Interviewer: A proline sits in a loop between a helix and a strand of our target, a jawed-vertebrate ADP-dependent glucokinase-like protein, and a nanobody is modelled against it.

The target sequence is: VNACVDVVLSGVKLLEALGLEPGDGKNHAVLSSRQDLQEAFAHFMGKGAAAERFFSDAEAFRHIARTAAEFPGAQLYVGGNAALIGQKLAANPELKILLCGPVGPKLHELLDDNVVVPPESMQERDEFHLILEYQAGEEWGPVRAPNANRFIFSHDLSNGALNTLEVFVSSLDEFQPDLVVLSGLHMMEGQSKEMRQRRLME

The starting nanobody is: QVQLVESGGGLVQAGGSLRLSCAASGSTLSTYSVGWYRQAPGKERELVAAIFSDSDITYYADSVKGRFTISRDNAKNTVYLQMNSLKPEDTAVYYCAARSSLSVKTYWGQGTQVTVSS

What surrounds that proline?

Designer: It is the target's P72, next to F71 and E70, with A17 on one neighbouring helix and K106 and E109 on another. Numbering is sequential along each chain, with no antibody scheme. Every structure and change in binding here is computed, not measured.

Interviewer: Each round alters the incumbent, the best nanobody so far. In CDR2, I57 rests on the target's A17. Is I57L predicted to outperform the start?

Designer: No, it underperforms. Leucine leans on the target's T67 instead, so its different branching may fit this spot less well.

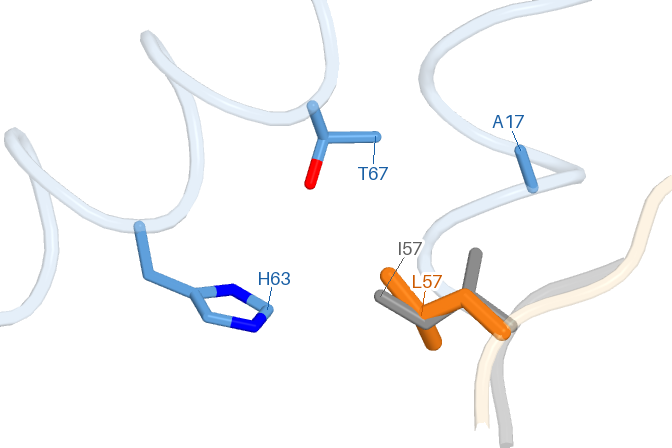
I57L near the target's A17, H63 and T67, with the old side chain gray, the new one orange and target residues blue. Dashes in these pictures mark polar contacts in a single prediction; the discussion ignores those that don't recur across predictions.

Interviewer: Tell me whether I57F, S100E and L102E together affect binding. The latter two, in CDR3, replace residues that graze the target's K106, and for L102 also E109.

Designer: They seem to: predicted binding weakens sharply, and no reliable pose emerges. A bulky ring or acids near the target's E109 could be responsible, but I can't separate them.

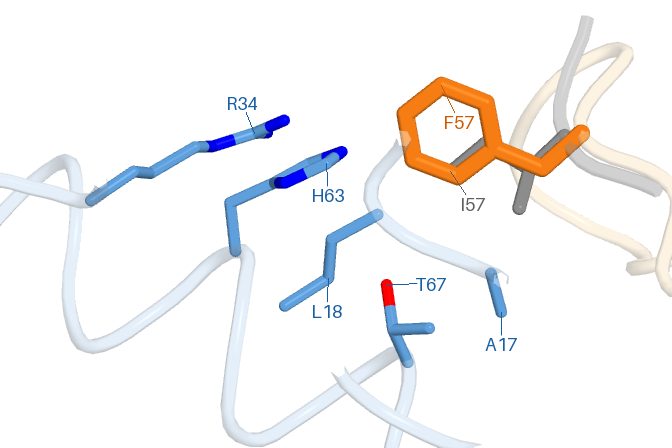
I57F with the target's A17, L18, R34, H63 and T67.

Interviewer: What's the likely effect of S101R, L102G and K105R? S101 touches the target's E70 and bonds through its backbone to K106; the other two only skim the target.

Designer: Likely a loss in binding. R101 and R105 form salt bridges with the target's E70 and E109, while the binder's R99 loses its bond to F71. Exposed salt bridges often pay little, and glycine may loosen the loop, though neither cause is isolated.

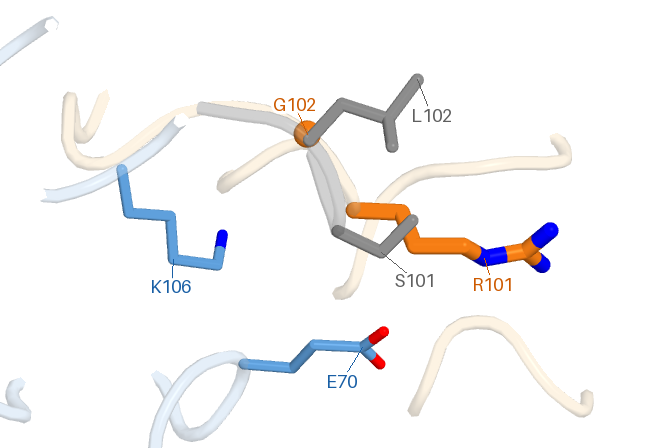
S101R and L102G with the target's E70 and K106.

Interviewer: S103 hydrogen-bonds to the target's E109. Does S103D beat the incumbent in the model?

Designer: No, it falls behind. Aspartate makes a backbone bond to the target's K106, but both it and the binder's V104 lose their bonds to E109. An acid is probably a poor replacement for a hydroxyl facing glutamate.

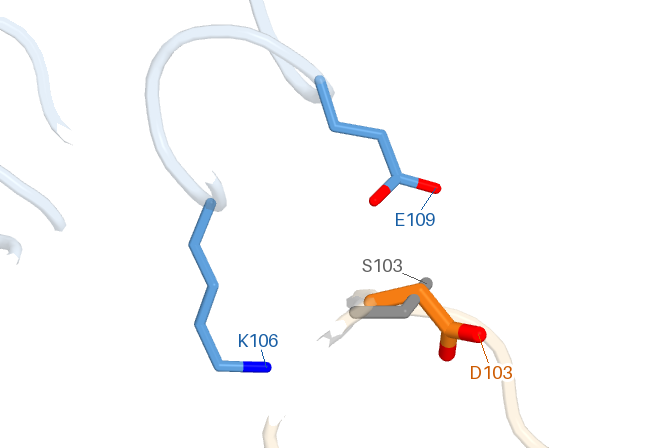
S103D with the target's K106 and E109.

Interviewer: R99 lies against the target's E70 and bonds to the backbone of A69, F71 and A74. Tell me whether R99M affects predicted binding.

Designer: It doesn't appear to. Methionine only brushes that loop, and the binder's S101 loses its bond to K106. The contacts don't explain the tolerance; perhaps those bonds barely repay the cost of displacing water.

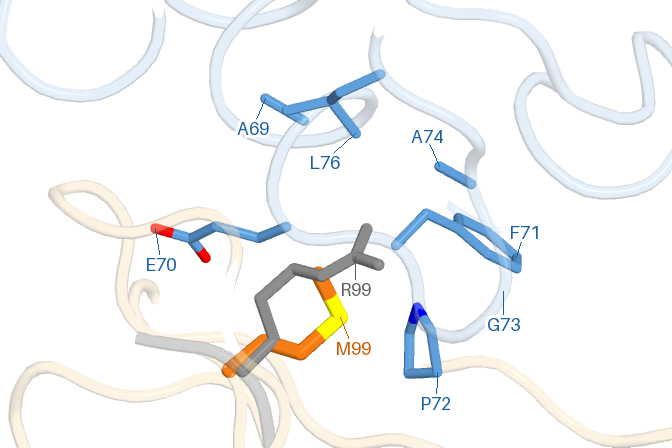
R99M beside the target's A69 through A74 and L76.

Interviewer: Y59 packs against the target's K13 and F71. What's the likely effect of Y59R?

Designer: Likely a large loss in binding, with no dependable pose. I suspect the aromatic ring matters, and arginine also brings positive charge toward the target's K13.

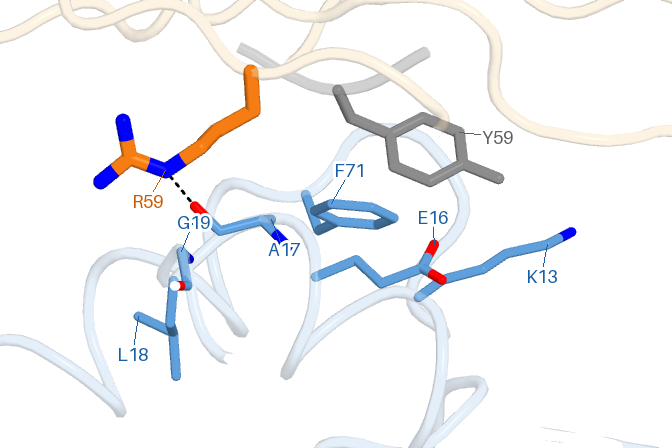
Y59R with the target's K13, E16, A17, L18, G19 and F71.

Interviewer: Now F52Y, Y59L and S103I. F52 nestles among the target's A17, T67, E70, F71 and P72, while Y59 and S103 have the contacts we described. Is this variant expected to outperform the incumbent?

Designer: No, it does far worse, and the model can't place it convincingly. Three contact points change at once, so blame is uncertain, though Y59 again loses its ring.

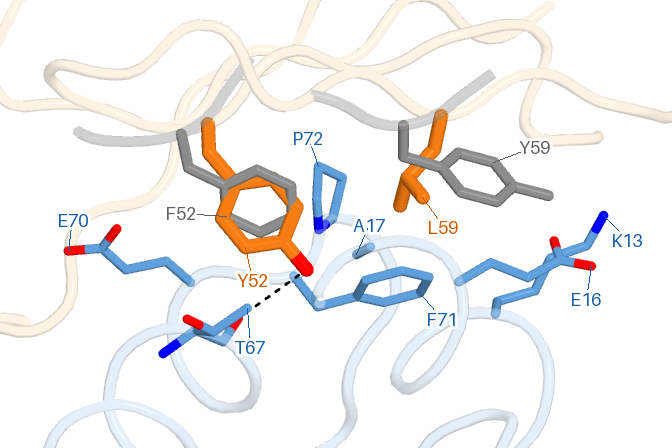
F52Y and Y59L with the target's K13, E16, A17, T67, E70, F71 and P72.

Interviewer: S53 bonds to the target's E70 through both side chain and backbone. Tell me whether S53M affects binding.

Designer: It seems to: computed binding weakens. Methionine merely rests on E70, and the binder's L47 slips off P72. That glutamate apparently prefers a hydrogen-bond donor here.

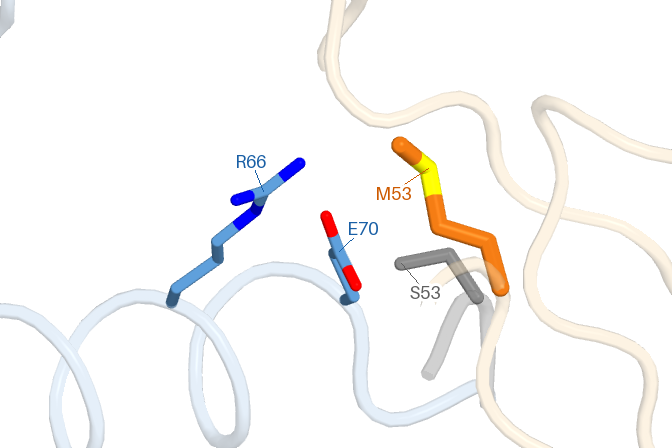
S53M with the target's R66 and E70.

Interviewer: What's the likely effect of F52P, at the phenylalanine lying between the target's A17 and its proline loop?

Designer: Likely a severe loss in binding; no credible pose remains. Proline removes the broad hydrophobic ring and may also distort CDR2.

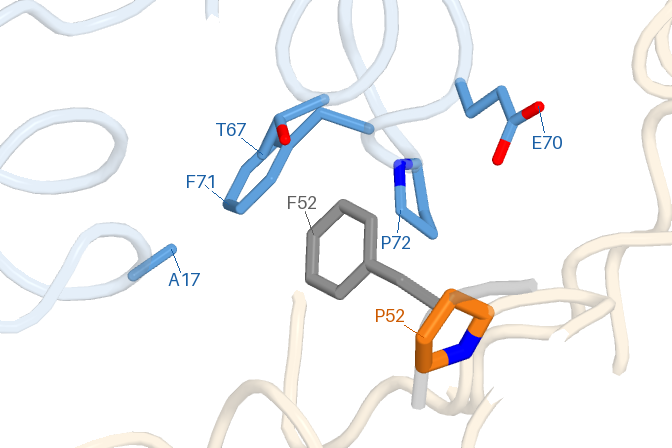
F52P with the target's A17, T67, E70, F71 and P72.

Interviewer: Back to S103, partner of the target's E109. Is S103W predicted to outperform the incumbent?

Designer: No, it underperforms. Tryptophan covers the target's P105 and E109, and new hydrogen bonds appear, including one from the binder's D54 to H63. But the hydroxyl's bond to E109 goes, as with aspartate, and the binder's F52 leaves A17. Those losses may outweigh the gains.

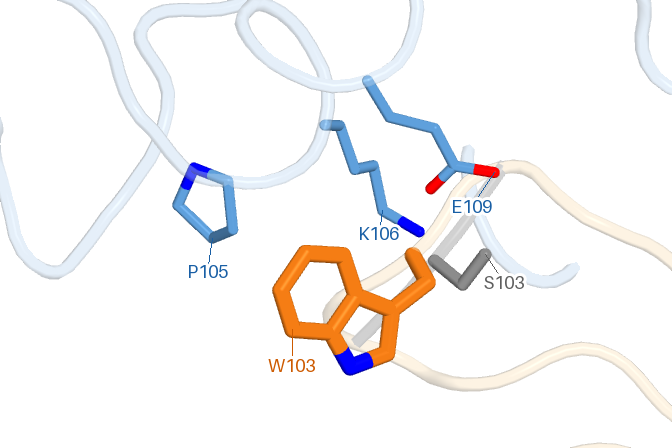
S103W with the target's P105, K106 and E109.

Interviewer: In CDR1, S33 touches the target's E70 and bonds to its backbone. Tell me whether S33A affects binding.

Designer: It seems to: predicted binding improves, so this becomes the incumbent. Alanine still packs against E70, and the binder's D54 gains a bond to the target's H63. Perhaps the hydroxyl cost more to bury than its bond returned.

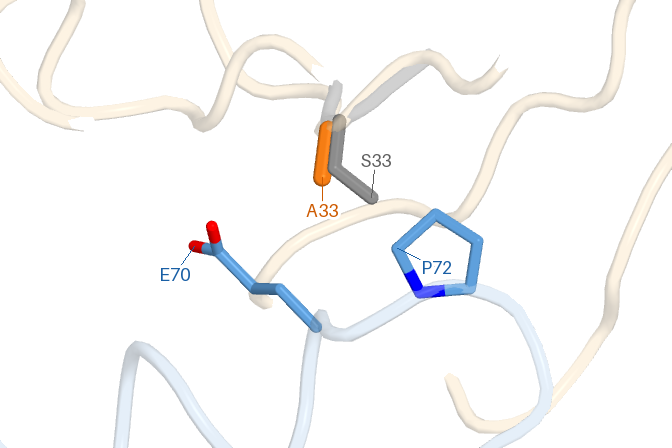
S33A with the target's E70 and P72.

Interviewer: What's the likely effect of adding F52Y, I57L and S101T? F52 has its usual neighbours, I57 now touches the target's A17 and H63, and S101 bonds through its backbone to K106.

Designer: Likely a steep loss in binding, without a trustworthy pose. Both variants carrying F52Y collapse, hinting that a hydroxyl fits badly there. But it never appears alone, and I57L is already unfavourable.

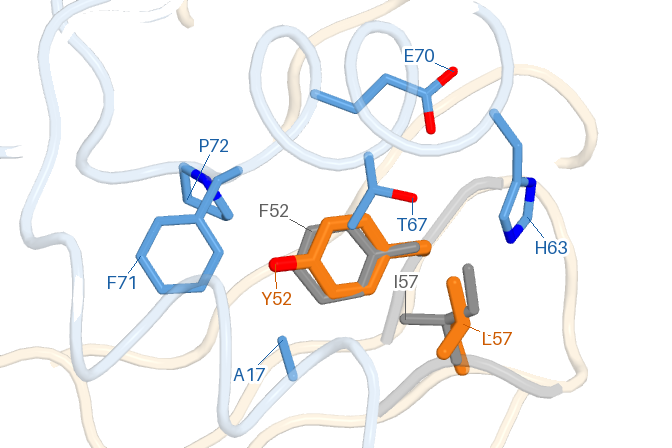
F52Y and I57L with the target's A17, H63, T67, E70, F71 and P72.

Interviewer: The binder's T106, in CDR3, has no lasting target contact. Does T106L outperform the incumbent in the model?

Designer: Yes, and it joins S33A. Leucine reaches the target's P72, whose nonpolar ring suits it. That packing seems to outweigh two lost bonds, from the binder's D54 to H63 and from its S103 backbone to the target's K106.

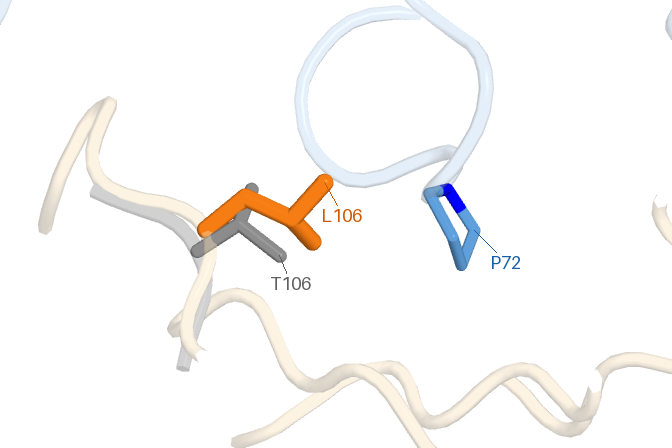
T106L with the target's P72.

Interviewer: Tell me whether S53T, S55P and I57A affect binding. S53 holds the target's E70, S55 makes no steady contact, and I57 sits on A17.

Designer: They seem to: computed binding improves, and all three are kept. Threonine retains the E70 bonds, packs against it and adds a bond to the target's R66. P55 stays clear and A57 hardly touches, but the binder's T58 now bonds backbone to backbone with A17, and Y59 packs there too. The binder's A50 loses P72. Alanine may let the strand approach while proline stiffens the turn, but the credit belongs to the group.

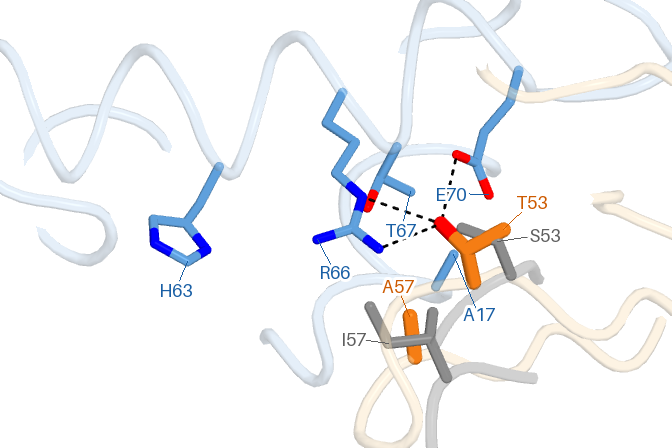
S53T and I57A with the target's A17, H63, R66, T67 and E70.

Interviewer: A97 just brushes the target's P72. What's the likely effect of A97W?

Designer: Likely no real change in binding, so the incumbent stays. Tryptophan packs against P72, but the binder's Y37 loses its bond to the backbone of G73, which may cancel the gain.

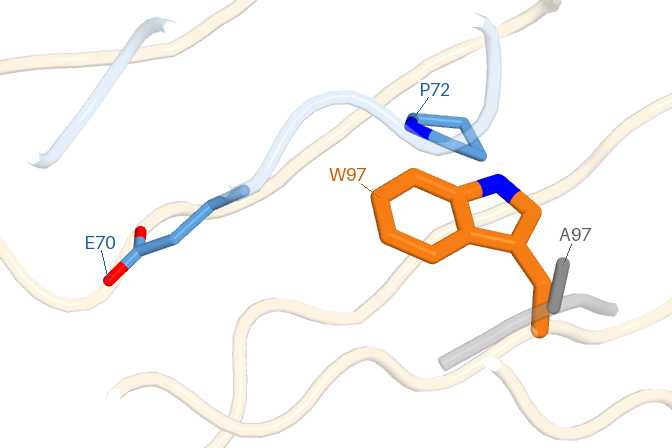
A97W with the target's E70 and P72.

Interviewer: L102 skims the target's K106 and E109. Is L102V predicted to outperform the incumbent?

Designer: No, they perform alike, and leucine stays. Valine is just as peripheral, which presumably explains the tie.

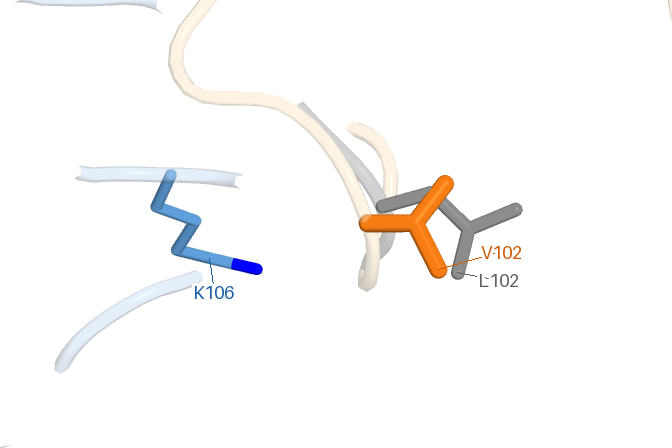
L102V with the target's K106.

Interviewer: Which design comes out best overall?

Designer: The one carrying S33A, S53T, S55P, I57A and T106L, with a confidently modelled interface and far better predicted binding than the start.

Its sequence is: QVQLVESGGGLVQAGGSLRLSCAASGSTLSTYAVGWYRQAPGKERELVAAIFTDPDATYYADSVKGRFTISRDNAKNTVYLQMNSLKPEDTAVYYCAARSSLSVKLYWGQGTQVTVSS

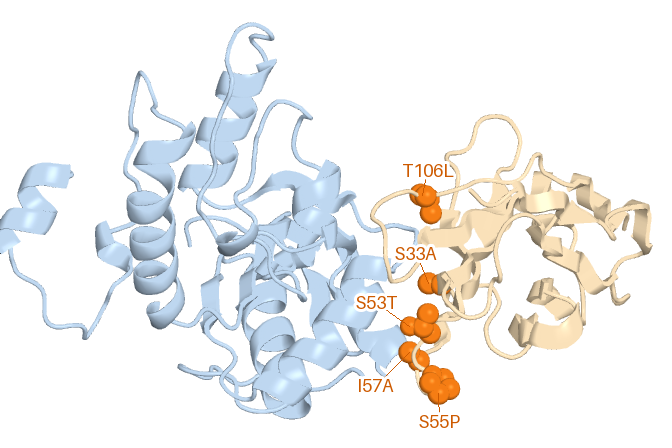
The final complex, with the target pale blue, the binder pale orange and side chains that differ from the start as orange spheres.

Interviewer: So what does this target want from a binder?

Designer: The predictions favor the binder's aromatic F52 and Y59 over the patch around the target's A17, and a leucine at binder position 106 against P72. They favor small hydroxyl side chains at 53 and 103, facing the target's E70 and E109, and alanine at 33. Alanine at 57 works alongside T53 and P55. The binder's Y37 and V104 also make extensive contacts, but their importance is untested, while 97, 99 and 102 tolerate the single substitutions tried. The predictions argue against removing either aromatic ring, leucine at 57, methionine at 53, an acid or a bulky ring at 103, and counting on extra salt bridges alone.